A tyrosine on a loop of 5-formyltetrahydrofolate cyclo-ligase from Nitrososphaerota marks this site, offering a binder both an aromatic face and a hydroxyl group. Every structure and outcome described here is a model's prediction, and none has been checked by experiment.

Target sequence: MRKIMLEKRNSLSPDDIETKSAAIQQRFAHSDEFNHSRMVASYYPVGSEVRTQKIVNIALKSNRLVALPRTIGDHIKFYRILLNTDLTAGKFGIKEPSISSNSCVSDEIDLLLVPGIVFDTNGYRIGYGYGYYDRFIARKKNSIVSVGLAYEFQVCEKVPRSQNDQKINVLVTEKRMLYF

Starting binder, a 76-residue minibinder: DDDDEDEAKIFLIFLLFALEDNEDPEAVMEELRHFAKKNPKAVDYLIELIKATDDPEVAKLLLELLEEVEKEREKQ

That tyrosine is the target's Y44, and the binder's first helix runs past it. The binder's I10, I13, F14 and F17 cover a largely nonpolar stretch from Y44 to L83, with acidic residues at either end facing the target's K54, K61 and R70. The third helix meets the target's F92 and I94. Each trial is compared with the incumbent, the best design so far, and all changes are to the binder.

Trial 1, D2N+L12H, ranks far lower than the starting design. D2 only grazes the target's K61, while L12 rests against its F92. The variant cannot be placed reliably, so the cause is uncertain, though a polar histidine may suit that aromatic neighbor less well than leucine.

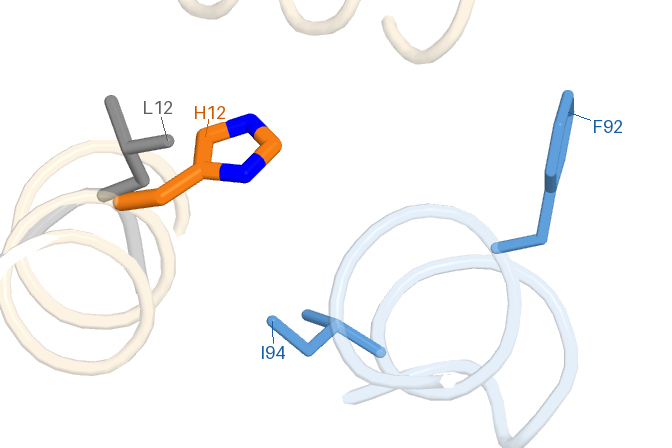
L12H near the target's F92 and I94, with the old side chain gray, the new one orange and target residues blue. Only one of the repeated predictions is pictured each time, with dashes for its possible hydrogen bonds; the description keeps to bonds found in a majority of the models.

Trial 2, I13E+D21K, is a much poorer predicted binder. I13 touches the target's I81 and I94, and D21 hydrogen-bonds to its Y44 and T71 backbone, beside R70. No dependable pose emerges. A carboxylate among isoleucines and a lysine next to an arginine could each be responsible.

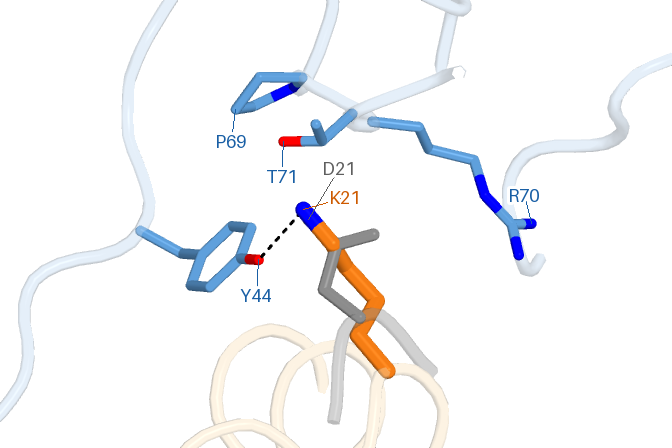
D21K with the target's Y44, P69, R70 and T71.

In trial 3, A18P+D21L makes binding far less likely, by the model. Both original residues touch the target's Y44, and the variant's placement is unresolved. Proline tends to break helices, and leucine cannot reproduce the aspartate's hydrogen bonds.

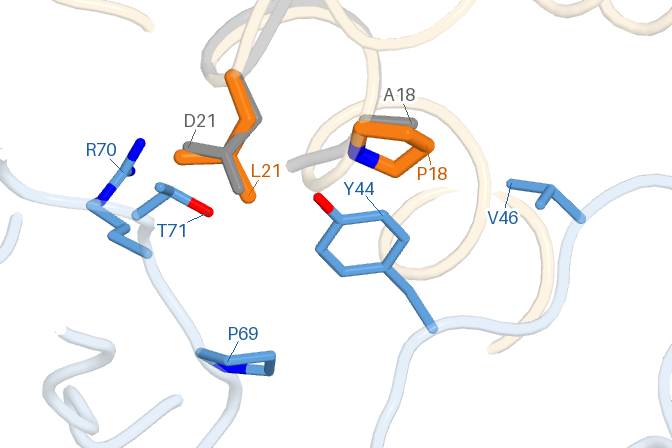
A18P+D21L laid onto the earlier pose, near the target's Y44, R70 and T71.

Trial 4, I10Q+I13Y, is expected to reduce affinity sharply. I10 sits among the target's Q53, V56, N57 and L83, close to I13. The model finds no convincing arrangement, perhaps because glutamine is too polar here or tyrosine too bulky.

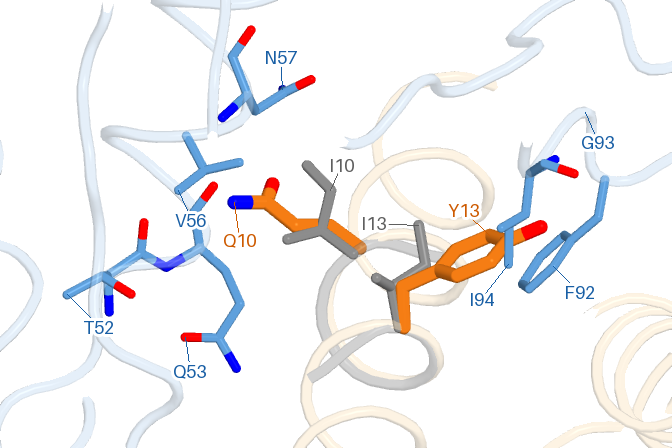
I10Q+I13Y laid onto the earlier pose, near the target's Q53, V56, N57 and I94.

Trial 5, K9V+I13V, ranks about level with the incumbent, which stays. K9 leans on the target's L83 and F92, whereas V9 just reaches L83. V13 gives up isoleucine's firmer contacts and only brushes L68, I81 and L83. Smaller nonpolar side chains appear tolerable at these positions.

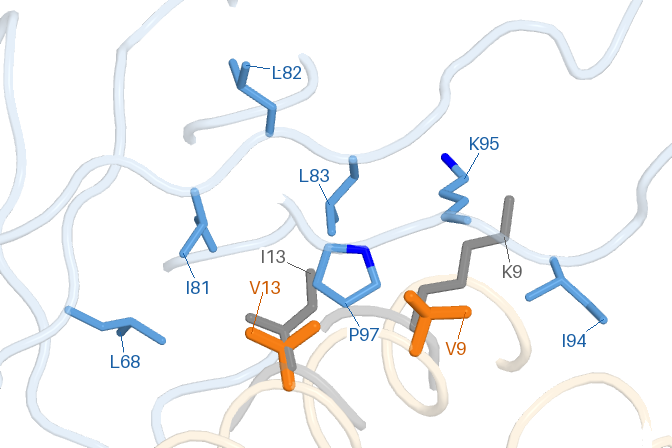
K9V+I13V with the target's L68, I81, L83 and I94.

Trial 6, F17Q+A52V, is predicted to destabilize the complex. Q17 keeps phenylalanine's contacts with the target's Y44, L68 and R70 and hydrogen-bonds to the P69 backbone, but loses I81. On the third helix, V52 meets F92 where alanine met I94. The new hydrogen bond may not repay the lost nonpolar surface, although either change could be at fault.

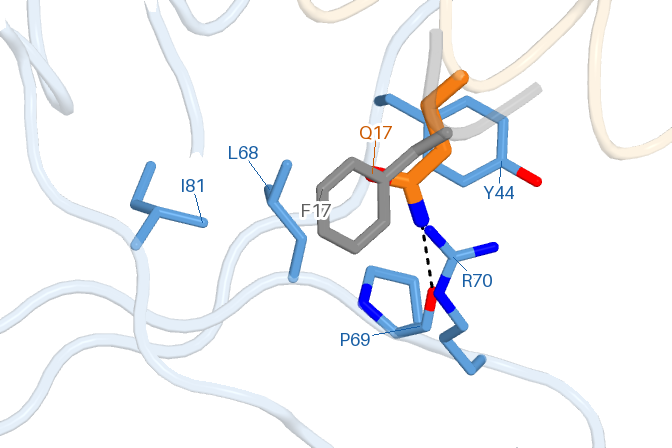
F17Q with the target's Y44, L68, P69, R70 and I81.

With A18K+D21S, trial 7 ranks far lower. K18 still touches the target's Y44, but S21 trades the aspartate's bonds to Y44 and T71 for one to R70. Contacts with the target's T52, I81 and L83 also disappear, suggesting that the helix sits less snugly.

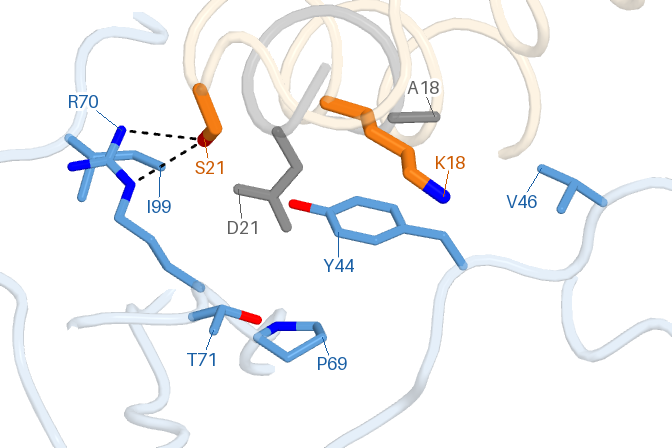
A18K+D21S with the target's Y44, V46, R70 and T71.

Trial 8, I10K+F14G, is much less likely to bind, by the model. F14 fills a hollow lined by the target's Y44, P45, T52, Q53, V56 and L68. The variant has no trustworthy pose, but glycine would empty that hollow, and lysine would bring charge to the nonpolar patch beside it.

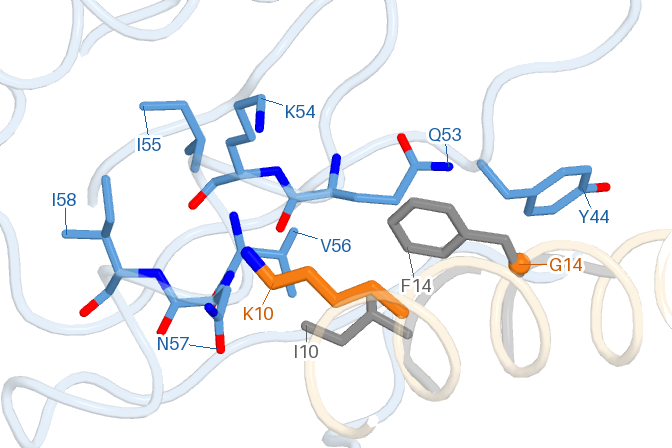
I10K+F14G laid onto the earlier pose, near the target's Y44, Q53, V56 and N57.

Trial 9, D2S+K9L, leaves predicted affinity essentially unchanged and is not kept. S2 skims the target's K61 as aspartate does, and L9 retains lysine's contacts with L83 and F92. Position 9 seems to have no need of a charge.

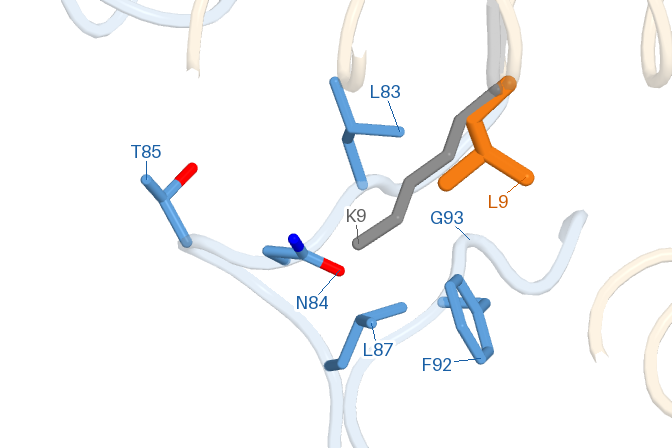
K9L with the target's L83, N84 and F92.

Trial 10, L12F+D21S, gives a poorer predicted binder. F12 loses leucine's contact with the target's F92. S21 hydrogen-bonds to Y44 but no longer engages R70 or T71, and the binder's E23 leaves Y44. Serine again seems an incomplete substitute for aspartate, though its share of the loss is unknown.

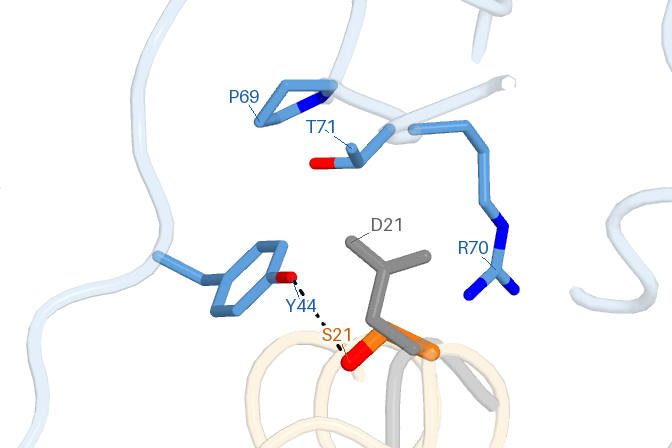
D21S with the target's Y44, P69, R70 and T71.

Trial 11, F14M+L15H, ranks higher and becomes the incumbent. M14 touches the same target residues as phenylalanine, and H15 lightly meets P45, where leucine had no lasting contact. The binder's I13 shifts from I81 toward F92, D21 fits closer against T71, and V28 on the second helix reaches V46. Flexible methionine may let the binder settle better, but the histidine could also contribute.

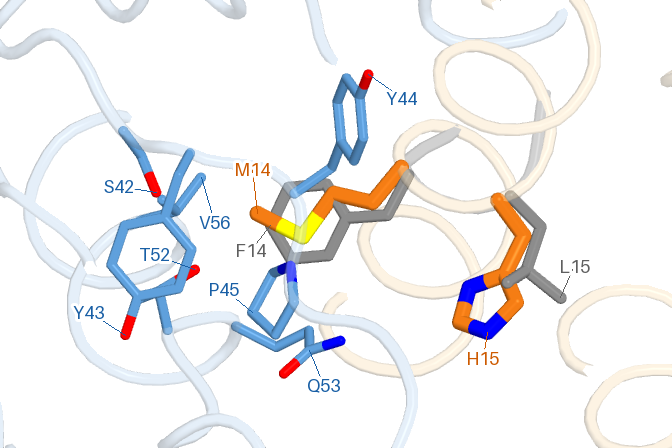
F14M+L15H with the target's Y44, P45, T52, Q53 and V56.

Trial 12, E20D+V28W, is predicted to destabilize the complex severely. E20 forms a salt bridge with the target's R70, which the shorter D20 scarcely reaches. W28 loses valine's contact with V46, and the binder's D21 and E23 no longer lie against Y44. Reach at position 20, size at position 28, or both may matter.

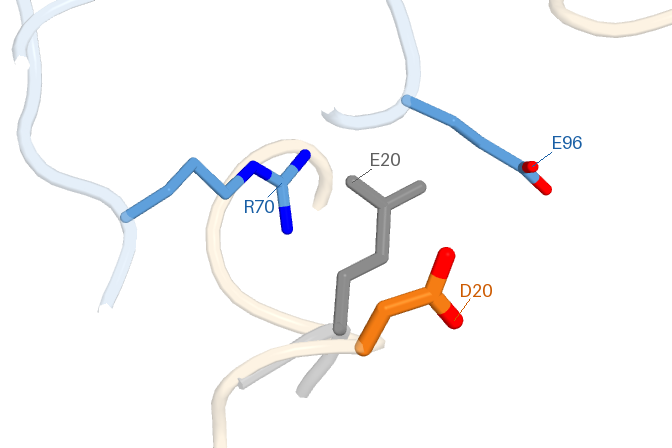
E20D with the target's R70 and E96.

In trial 13, E7K+M14G ranks far below the incumbent. E7 pairs with the target's K54, and M14 occupies the hollow beside Y44. The variant's position is indeterminate. Plausibly, lysine repels K54, and glycine leaves a cavity while loosening the helix.

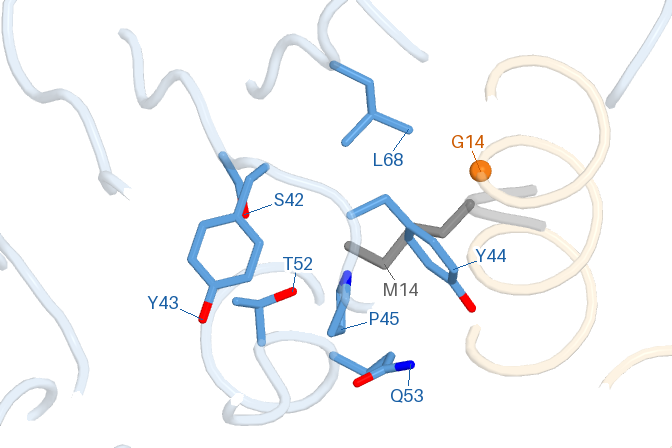
M14G with the target's Y44, P45, T52, Q53 and L68.

Trial 14, I10V+E23A, is about as likely to bind as the incumbent, by the model, and is set aside. V10 preserves isoleucine's contacts with the target's Q53, V56, N57 and L83, and A23, in a loop, still touches Y44. A smaller branched residue apparently suffices at position 10, and the charge at position 23 looks dispensable.

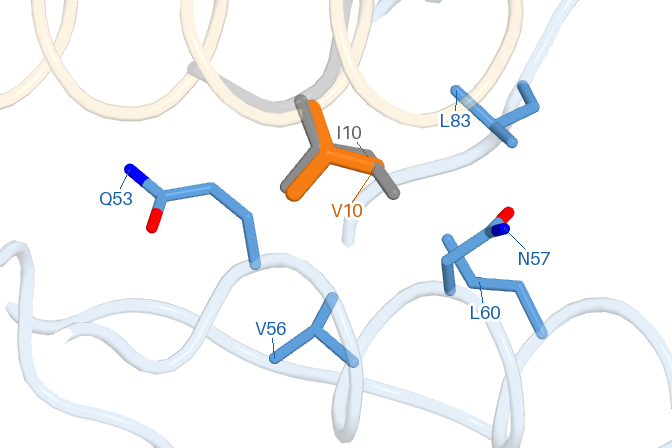
I10V with the target's Q53, V56, N57, L60 and L83.

Trial 15, D2E+F17E, is expected to reduce affinity greatly. E2 loses a marginal contact with the target's K61. E17 gains a salt bridge to R70 and still touches Y44, but abandons L68 and I81. As with glutamine, a polar interaction seems a poor exchange for the ring's nonpolar coverage.

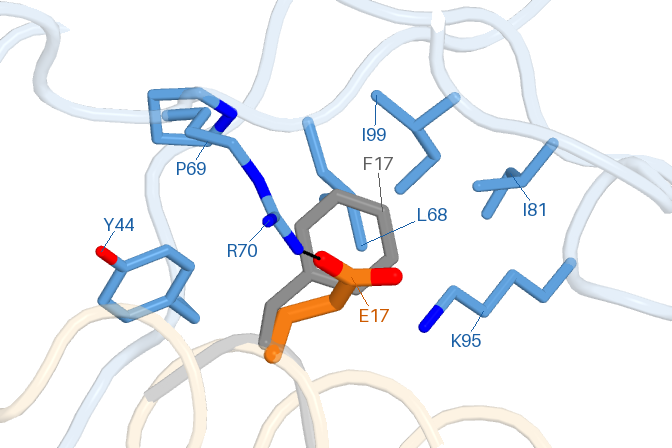
F17E with the target's Y44, L68, R70 and I81.

Trial 16, D6N+L63K, is a better predicted binder and takes over as incumbent. N6 gives up aspartate's salt bridge to the target's K61, stays against L83, and hydrogen-bonds to N57. The binder's A52 regains contact with I94. Position 63, on the fourth helix, has no steady target contact before or after. A neutral amide may suit the spot beside L83, though an indirect effect of K63 cannot be excluded.

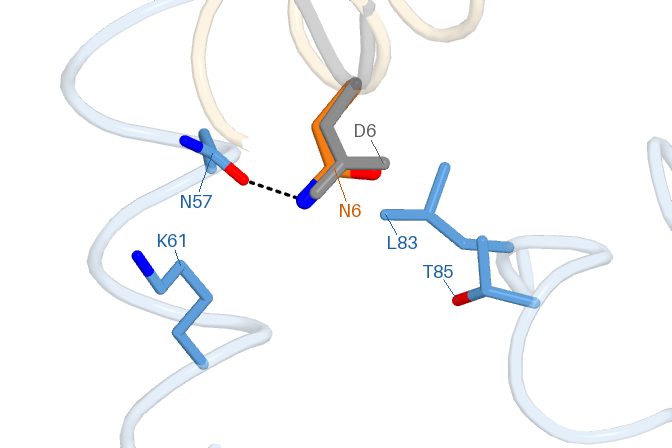
D6N with the target's N57, K61, L83 and T85.

Trial 17, D3E+I10K, ranks far lower. In the incumbent, D3 bonds to the target's N57 and K61, and I10 covers V56 and L83. The model cannot dock the variant with any certainty. Since D3E keeps its charge, lysine in the nonpolar patch is the likelier cause.

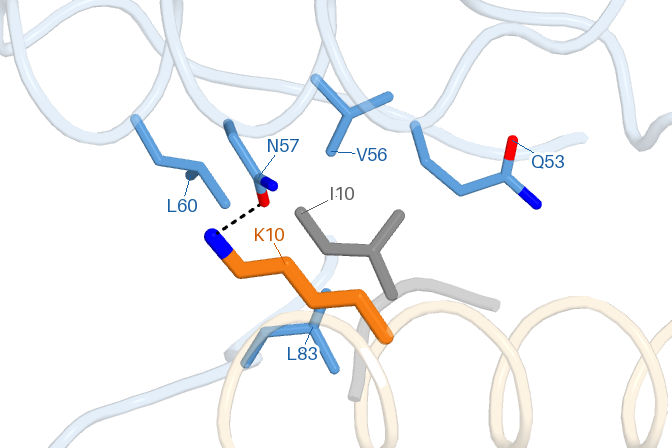
I10K with the target's Q53, V56, N57, L60 and L83.

Trial 18, L32M+E74A, is predicted to leave the complex about as stable, and the incumbent stands. These positions, on the second and fourth helices, make no sustained contact with the target in either form, which fits the neutral result.

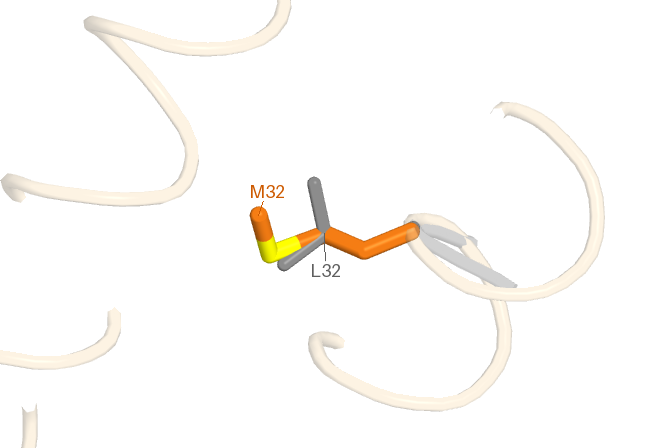
L32M, with no target residue close enough to be drawn.

The best design is that of trial 16, which carries F14M+L15H and D6N+L63K and ranks far higher than the start. Its interface is predicted with confidence and also includes the binder's E31, bonded to the target's R51 and the backbone of G47.

Final binder: DDDDENEAKIFLIMHLFALEDNEDPEAVMEELRHFAKKNPKAVDYLIELIKATDDPEVAKLLKELLEEVEKEREKQ

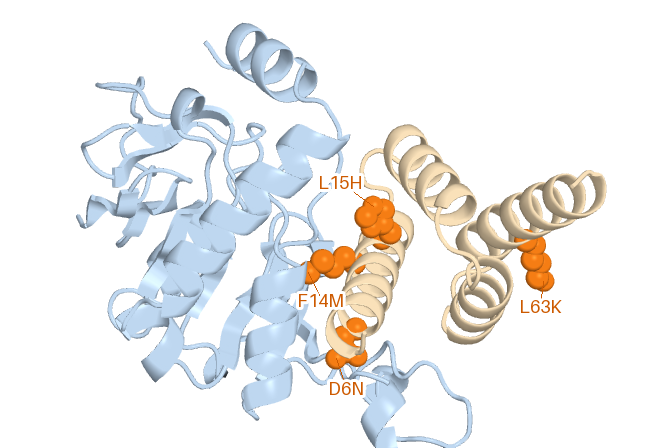
The final complex, with the target pale blue, the binder pale orange and side chains that differ from the start as orange spheres.

The predictions favor a first helix with a nonpolar center and polar ends, bearing in mind that every change was tried in a pair. The center wants isoleucine or valine at positions 10 and 13, methionine in the hollow at 14, and phenylalanine at 17 to span the target's Y44, L68 and I81. At one end, the binder's D21 bonds to the target's Y44 and T71, and E20 reaches R70. At the other, the binder's D3, N6 and E7 engage K61, N57 and K54. The binder's L12 and third helix cover the target's F92 and I94, while positions 9, 23, 32 and 74 look permissive.

The predictions argue against charged or polar residues at 10, 13 and 17, glycine at 14, and replacing D21. Proline within the first helix, a shorter acid at 20, tryptophan at 28 and lysine facing the target's basic residues also warrant caution.